The starting design is an 85-residue helical minibinder that lays its third and fourth helices against Immunity protein 22 from Gimesia, with further contact from its second helix.

Target sequence: MRFETDGKISLWLFQETADEDLDDDILKTQFGITTYDEDMLEVGGSDEWKMTPLRKVFEPMSYSASWVEDALASAKELGIKKCRRAFLILNFAYDPQKVQNPLPADPVFLGVFDYADDD

Starting binder sequence: VELNFKTPEEFIEQVLEAYAQGVALSELSPEQLRNIVRQLRRISRKSRDYREFLKELKYRVAERFGEETGREAARTLRRRMLRLR

Here is the predicted structure of the unmutated complex.
Amino acid sequence: MRFETDGKISLWLFQETADEDLDDDILKTQFGITTYDEDMLEVGGSDEWKMTPLRKVFEPMSYSASWVEDALASAKELGIKKCRRAFLILNFAYDPQKVQNPLPADPVFLGVFDYADDD
Amino acid sequence: VELNFKTPEEFIEQVLEAYAQGVALSELSPEQLRNIVRQLRRISRKSRDYREFLKELKYRVAERFGEETGREAARTLRRRMLRLR
């Protein structure tokens, strides 16, 4: 497991809808991830694939108070204010420099962020 | 197979009963699975709660029907939530 890293999250944003009938794991097929702990995966966003402001998408996700401002700052640099869905993997530090293929345009890999358990 | 539940625990019990009768979650239609996921999300508003629920479902199914069966049940619901291409 090349990307497993305690205290980090990796975050992807979907801006377009996808065919619901496809049975591919896009993280494995398009992002060069061999394996990840499926129990650490979270999905945020609207069930209706509605473009939703990022803060609203991130707010219910685990430990979001500790990483949401960093994620929003990164999204602002990319010109992204809304998404349809977000994928989050806890304790995972994706590094696109270790993957030979170029990143897809959607979903957007937003970045890796530190998180903390904010009791 | 028709699942009608009001709580996450009730859903798990119905899934266990379906597996006991030889009906896996992967045998449900895409529309049935979409409705189930929609129902589960309305019961829980937090992504962390849903993630923990799928882990619990995996373990409960695995206890009675084996590790691979448990993984398949959780993966079936998770794939409906993911944009799999």

The site is largely acidic. Binder Arg51, Lys58, Arg75 and Arg78 form salt bridges along target Glu38, Asp39 and Glu42, while binder Arg41 and Arg80 reach target loops at Asp47 and Glu20. Amid these charges, binder Met81 and Leu82 cover a hydrophobic patch on the target's strands, formed by Val43 and Phe87.

Every structure and binding outcome described here comes from computational prediction, not from measurement. Each step makes substitutions in the binder and is compared with the baseline, the best design up to that point.

## Step 1: R48P and R85L

Binder Arg48 rests against target Ser62, and the binder's terminal Arg85 grazes target Thr17 and Ala18. What happens with proline and leucine in their places?

Result: The variant ranks worse, and no reliable pose emerges. Proline lacks a backbone NH and may disturb helix 3, though the two substitutions cannot be judged separately.

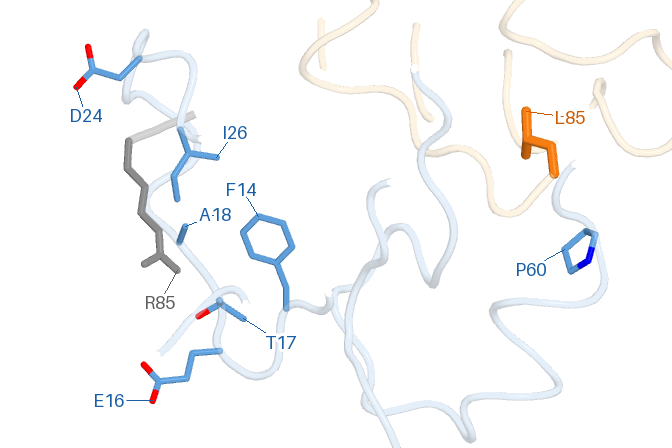
R85L is laid onto the earlier pose near target Thr17 and Ala18, with the old side chain gray, the new one orange and target residues blue. Each close-up shows one of several predicted models, with close polar atoms joined by dashes; the description keeps to bonds found in a majority of the models.

## Step 2: S47V and R83H

Binder Ser47 touches target Glu42 and Met61 and hydrogen-bonds to the backbone of target Val43. Binder Arg83 only skims target Glu20, Asp24 and Trp49. How do valine and histidine compare?

Result: Predicted affinity decreases. The binder cannot be placed with confidence; one possible cause is that valine has no hydroxyl to offer for hydrogen bonding.

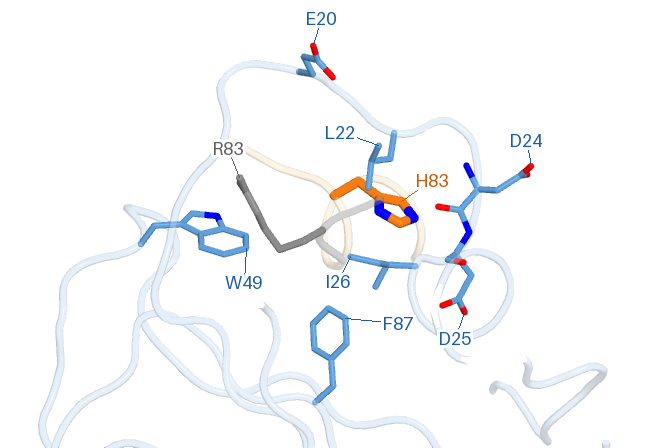
R83H is shown with target Glu20, Asp24 and Trp49.

## Step 3: R51M and L82E

Binder Arg51 lies along target Asp39 to Glu42, with a salt bridge to Glu42 and hydrogen bonds to target Ser62 and the Asp39 backbone. Binder Leu82 sits on target Val43 and Phe87. What follows from removing one charge and introducing another?

Result: This pair scores below the baseline, with no dependable pose. Methionine cannot make the salt bridge, and glutamate would bring charge to a hydrophobic patch, so either could be responsible.

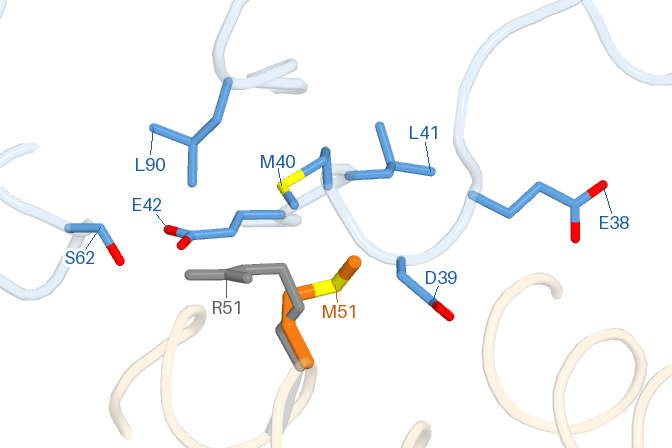
R51M is laid onto the earlier pose beside target Asp39, Glu42 and Ser62.

## Step 4: R51A and L82F

Suppose binder Arg51, the partner of target Glu42, shrinks to alanine, while binder Leu82 grows to phenylalanine over target Val43 and Phe87. Where does the design rank?

Result: It ranks worse, and its placement is uncertain. Position 82 stays hydrophobic this time, which casts suspicion on the missing arginine, although the larger ring may also fit poorly.

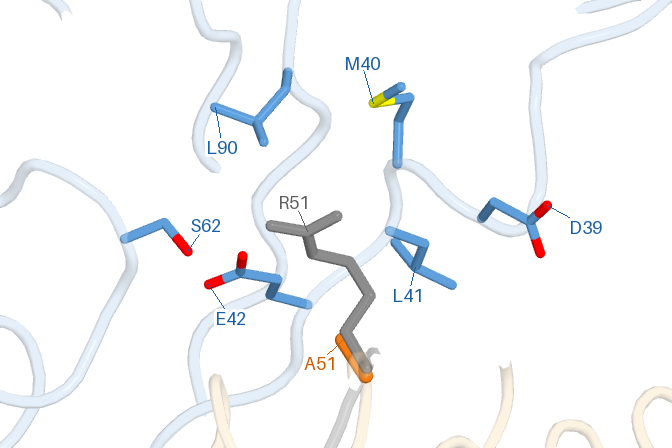
R51A appears with target Asp39, Glu42 and Ser62.

## Step 5: R38N and R79K

Binder Arg38 brushes target Asp47, and binder Arg79 just reaches target Asp23. What do asparagine and lysine change?

Result: The ranking is essentially unchanged, and the baseline stays. Binder Asn38 has no stable contact, Lys79 keeps the faint one, and Arg51 loses its hydrogen bond to the target Asp39 backbone. Both replaced arginines seem peripheral in this pose.

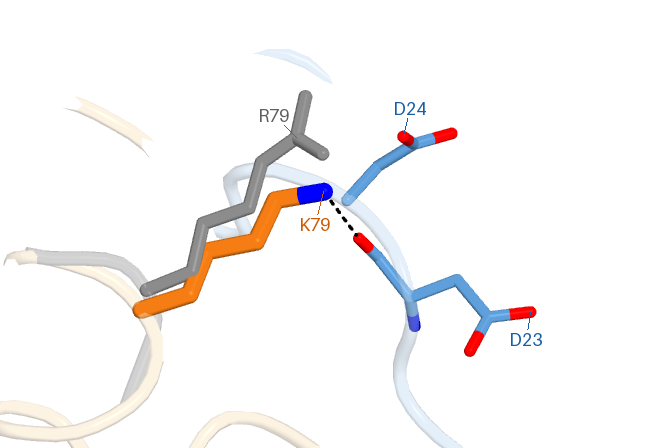
R79K is drawn near target Asp23 and Asp24.

## Step 6: R51G and K58Y

Binder Arg51 pairs with target Glu42, and binder Lys58 with target Asp39. Can glycine and tyrosine stand in for them?

Result: The predicted effect is negative, with no trustworthy pose. Helix 3 loses positive charges facing an acidic stretch, and glycine may loosen the helix as well.

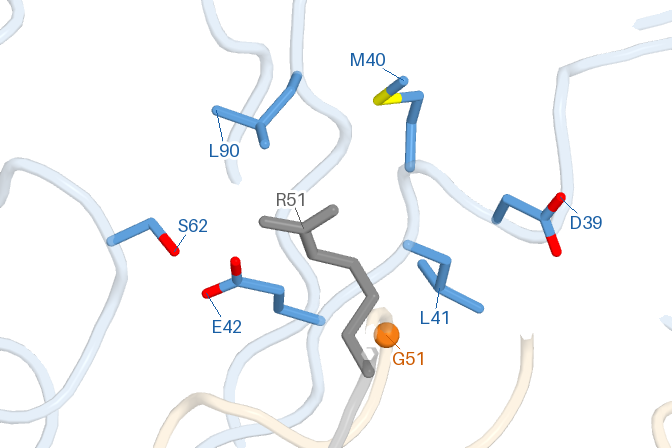
R51G is laid onto the earlier pose near target Asp39 and Glu42.

## Step 7: P30K and R85P

Binder Pro30, in helix 2, has no lasting target contact, and binder Arg85 only grazes target Thr17 and Ala18. What if the first becomes lysine and the second proline?

Result: Predicted affinity increases, and this becomes the baseline. Binder Lys30 forms a salt bridge with target Asp21, and binder Pro85 rests on target Glu48 and Trp49. Binder Arg80 also gains target Asp23, and binder Arg83 settles against target Leu22. Closer engagement of this acidic loop is a plausible explanation, though neither substitution is isolated.

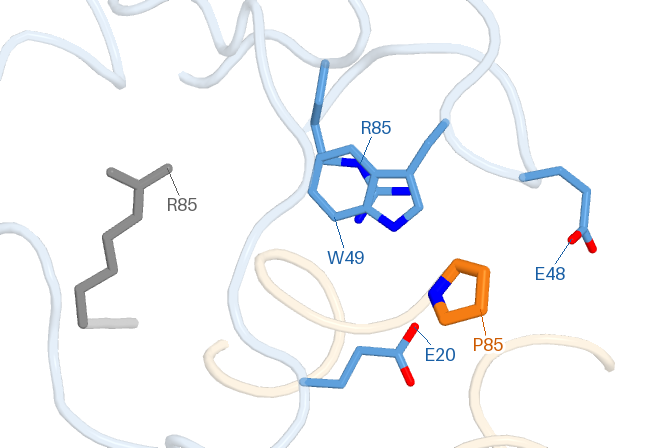
R85P is shown near target Glu48 and Trp49, with the old binder laid onto the new pose.

## Step 8: S47V and M81Y

Binder Ser47 now hydrogen-bonds to target Glu42. Binder Met81 contacts target Val43 and bonds through its backbone to target Arg85. How do bulkier side chains fare here?

Result: The variant scores below the baseline. Binder Val47 meets target Glu42, Val43, Pro60 and Met61, while binder Tyr81 touches target Val43 and bonds to its backbone. The original hydrogen bonds to target Glu42 and Arg85 are gone, and the added contacts may not repay that loss.

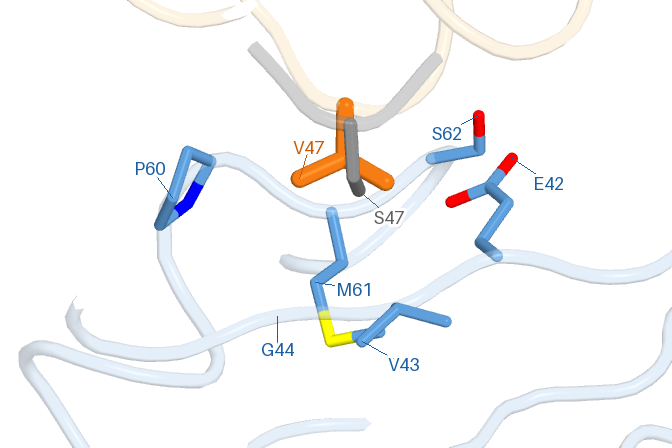
S47V appears with target Glu42, Val43, Pro60 and Met61.

## Step 9: R41K and R83K

Binder Arg41 forms a salt bridge with target Asp47. Binder Arg83 forms one with target Asp24 and bonds to the target backbone at Asp19 and Leu22. Does lysine, with the same charge, serve equally well?

Result: The design ranks far worse, and the pose shifts. Binder Lys41 loses steady contact, binder Lys83 moves to target Glu42, and binder Leu82 leaves target Phe87. Charge alone appears insufficient at one or both positions; reach and hydrogen-bond geometry may matter too.

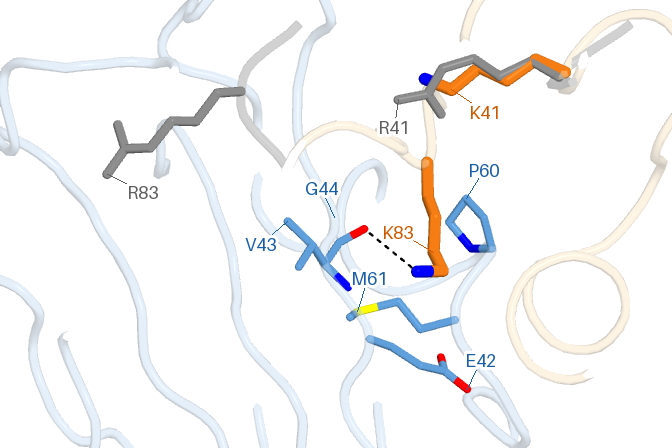
R83K and R41K are shown with target Glu42, Val43 and Met61, the old binder laid onto the new pose.

## Step 10: R83Y

Besides its polar bonds, binder Arg83 leans on target Ala18 and Leu22. What does an aromatic ring do in this spot?

Result: Predicted affinity is about the same, so the baseline stands. Tyrosine lies against target Leu22 and Ile26 and bonds to the target backbone at Asp24 and Ile26. These contacts may offset the salt bridges lost here and between binder Arg80 and target Asp23.

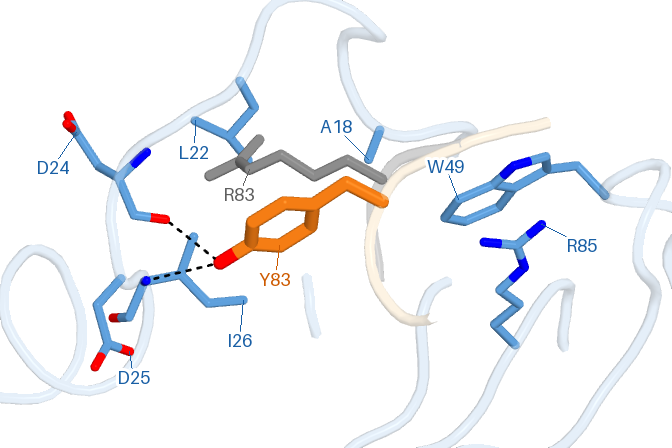
R83Y is drawn among target Leu22, Asp24 and Ile26.

## Step 11: R80A

Binder Arg80 pairs with target Asp23 and hydrogen-bonds to the target backbone at Glu20 and Leu22. What comes of trimming it to alanine?

Result: The predicted effect is positive, and R80A is carried forward. Alanine hardly reaches target Leu22, but binder Arg79 now contacts that residue and bonds to its backbone, and binder Leu82 gains target Phe14. Although binder Lys30 loses its salt bridge and Arg83 a hydrogen bond, the small side chain may let helix 4 seat better overall.

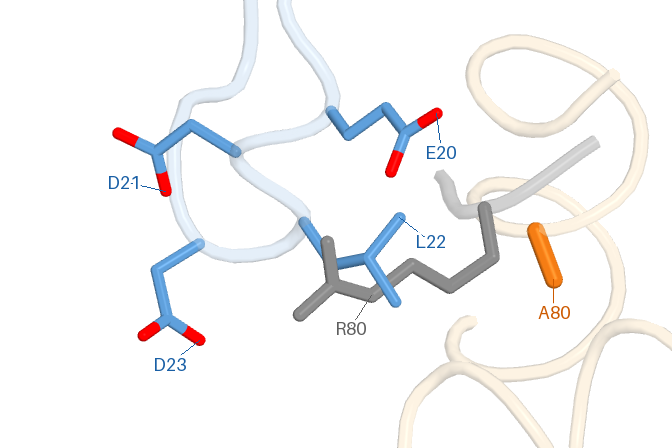
R80A is shown beside target Glu20, Leu22 and Asp23.

## Step 12: A20G and Y50Q

Neither binder Ala20, in helix 1, nor binder Tyr50, in helix 3, touches the target consistently. Do glycine and glutamine make a difference?

Result: The pair scores above the baseline and replaces it. Binder Gly20 still makes no steady contact, binder Gln50 grazes target Val43, and binder Pro85 picks up contact with target Trp49. These small changes do not clearly explain the gain.

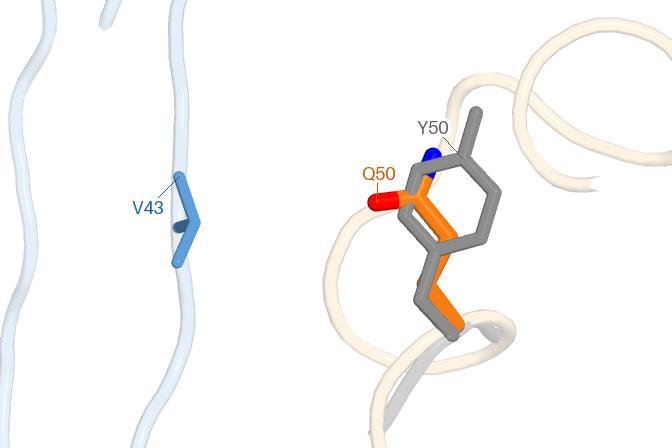
Y50Q appears next to target Val43.

## Step 13: R41M

Binder Arg41 lies against target Asp47 but also near the like charge of target Arg85. How does neutral, nonpolar methionine do?

Result: It ranks worse. Methionine still touches target Asp47, which gains a salt bridge from binder Arg42. However, binder Arg78 loses its bridge to target Asp39, and binder Leu82 and Leu84 lose backbone bonds to target Arg85. A polar partner for the aspartate at position 41 may help hold the wider interface in register.

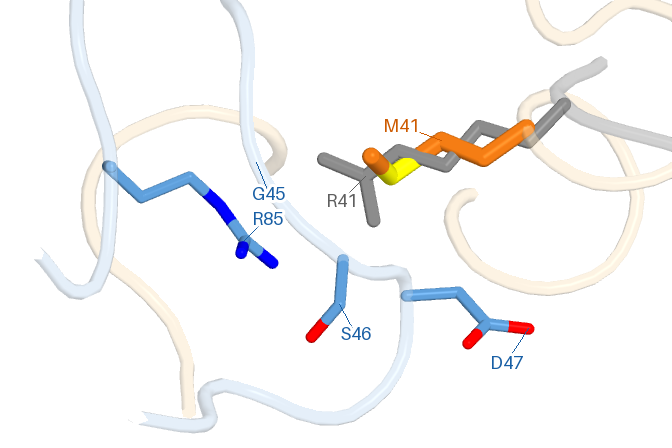
R41M is drawn with target Asp47 and Arg85.

## Step 14: R51D and R78N

Binder Arg51 pairs with target Glu42, while binder Arg78 pairs with target Glu38 and Asp39 and rests on target Leu41. What happens when one turns negative and the other neutral?

Result: Predicted affinity decreases sharply, and no convincing pose is found. Aspartate probably repels the acidic surface, and asparagine cannot replace the salt bridges.

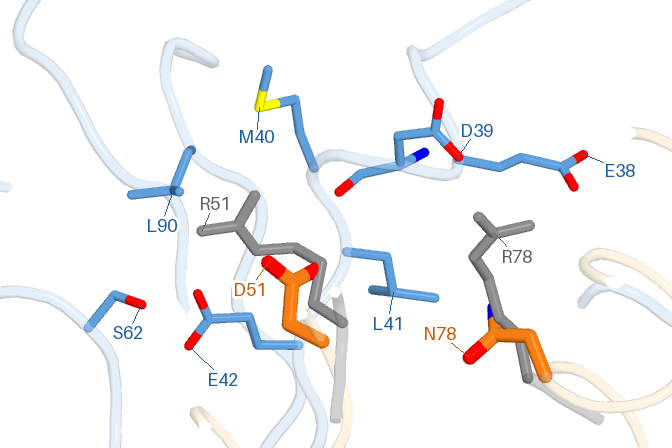
R51D and R78N are shown with target Glu38, Asp39, Leu41 and Glu42.

## Step 15: R83K

Binder Arg83 now forms a salt bridge with target Asp19, touches target Leu22, and bonds to the target backbone at Asp19, Asp21 and Asp24. What does lysine do as the only substitution?

Result: The variant scores about level with the baseline and is not kept. Lysine preserves all these contacts except the backbone bond to target Asp19. This suggests that step 9 suffered from R41K or from the combination, though the baseline has since changed.

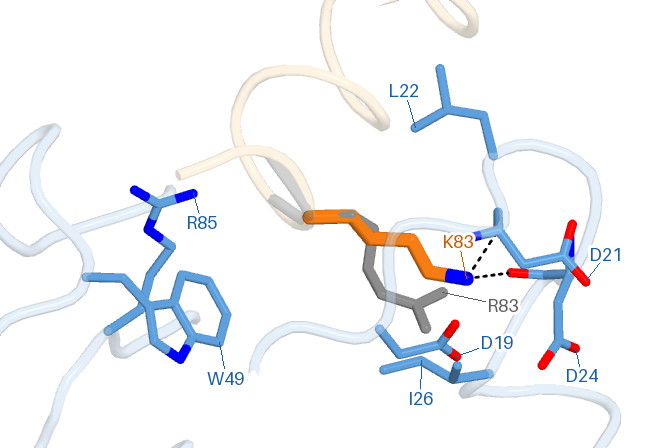
R83K appears among target Asp19, Asp21, Leu22 and Asp24.

## Step 16: R78K and M81S

Binder Arg78 bridges target Glu38 and Asp39, and the backbone of binder Met81 bonds to target Arg85. How does helix 4 respond to lysine and serine?

Result: The predicted effect is negative. Binder Lys78 bonds to the target backbone at Glu38 and Leu41 but forms no salt bridge. Binder Ser81 only skims target Val43 and Trp49, and helix 2 contacts shift toward target Glu48 and Trp49. Losing arginine's forked head, methionine's bulk, or both could account for the decline.

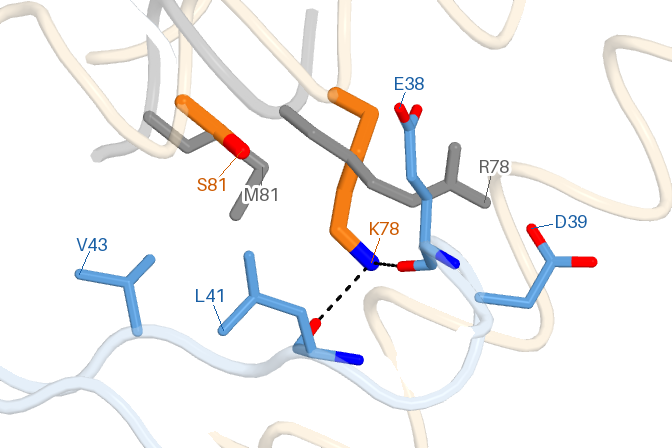
R78K and M81S are drawn with target Glu38, Asp39, Leu41 and Val43.

## Step 17: Y59E and M81G

Binder Tyr59 lightly touches target Asp39, and binder Met81 bonds to target Arg85 through its backbone alone. Where do glutamate and glycine leave the design?

Result: It scores below the baseline. Binder Gly81 keeps the backbone bond, and binder Glu59 has no stable partner. The contacts offer little explanation, but glycine may destabilize helix 4, and glutamate adds negative charge near an acidic surface.

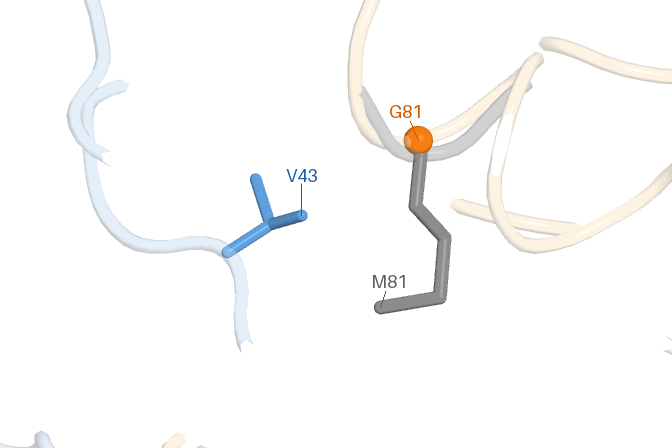
M81G is shown beside target Val43.

## Step 18: R41N and F53A

Binder Arg41 still sits against target Asp47 and close to target Arg85, while binder Phe53 has no regular target contact. What is the effect of asparagine and alanine?

Result: The design ranks better and becomes the baseline. Binder Asn41 touches target Asp47 and hydrogen-bonds to it, although binder Arg48 loses a salt bridge to target Asp118. Asparagine plausibly relieves the repulsion while supplying a bond that methionine cannot, but F53A may also contribute.

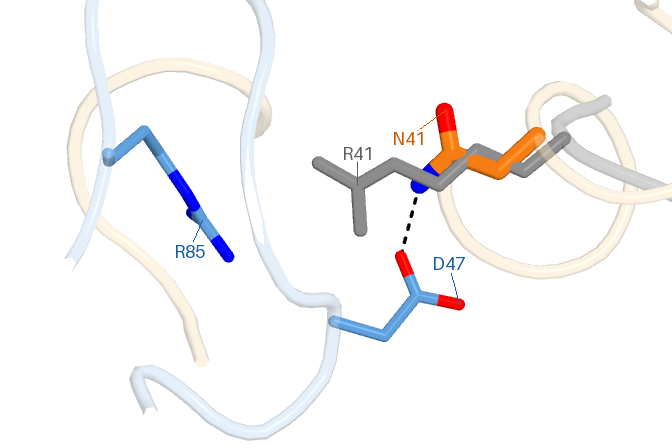
R41N appears with target Asp47 and Arg85.

## Step 19: A80E and R83K

Binder Ala80 grazes target Leu22 and Arg85, and binder Arg83 holds the target loop from Asp19 to Asp24. What do glutamate and lysine do together?

Result: The variant scores far below the baseline. Binder Glu80 finds no steady partner, binder Lys83 makes only a salt bridge to target Asp24, and binder Lys30, Arg79 and Leu84 lose contacts with the loop. Since R83K alone is neutral in step 15, repulsion between the new glutamate and the acidic loop is the likelier cause.

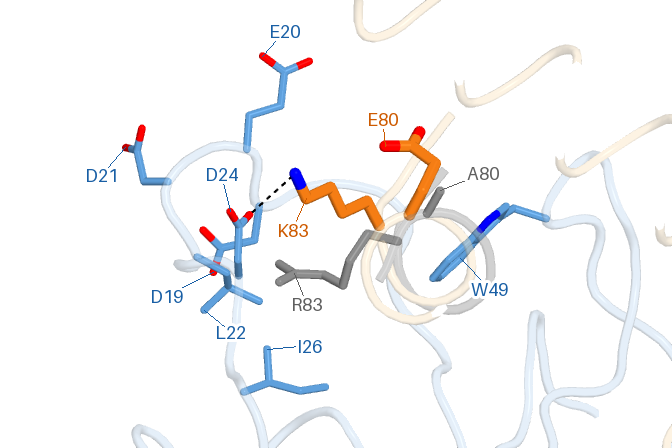
R83K and A80E are drawn with target Asp19, Glu20, Leu22 and Asp24.

## What this target wants

The best design is that of step 18. It carries A20G, P30K, R41N, Y50Q, F53A, R80A and R85P, ranks far better than the start, and has a confidently predicted interface.

Final binder sequence: VELNFKTPEEFIEQVLEAYGQGVALSELSKEQLRNIVRQLNRISRKSRDQREALKELKYRVAERFGEETGREAARTLRRAMLRLP

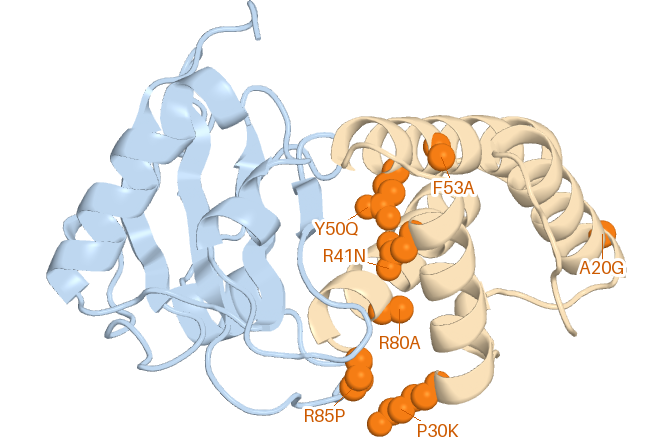
The whole final complex shows the target in pale blue and the binder in pale orange, with side chains that differ from the start as orange spheres.

The predictions favor positive charge facing target Glu38, Asp39 and Glu42, supplied by binder Arg51 and Arg78 with support from Lys58 and Arg75. They also favor hydrophobic side chains at binder Met81 and Leu82, over target Val43 and Phe87, and a small polar residue at binder Ser47. Every variant that alters binder position 47, 51, 78, 81 or 82 ranks worse, although always alongside a second substitution.

The target loop from Asp19 to Asp25 is held by binder Lys30, Arg34, Arg79 and Arg83, with Leu84 and Pro85 lying against it. Binder position 83 appears to need a long side chain that touches target Leu22 and bonds to the loop's backbone, as arginine, lysine and tyrosine each can. Binder position 80 does best small and uncharged, and position 41 seems to suit a neutral hydrogen-bond donor to target Asp47.

The predictions disfavor variants that place acidic residues toward this acidic site, put proline or glycine in the contacting parts of helices 3 and 4, or leave binder position 41 nonpolar. They also favor the fit of the whole interface over any single bond: giving up a salt bridge at binder position 80 increases predicted affinity, while adding packing in step 8 does not.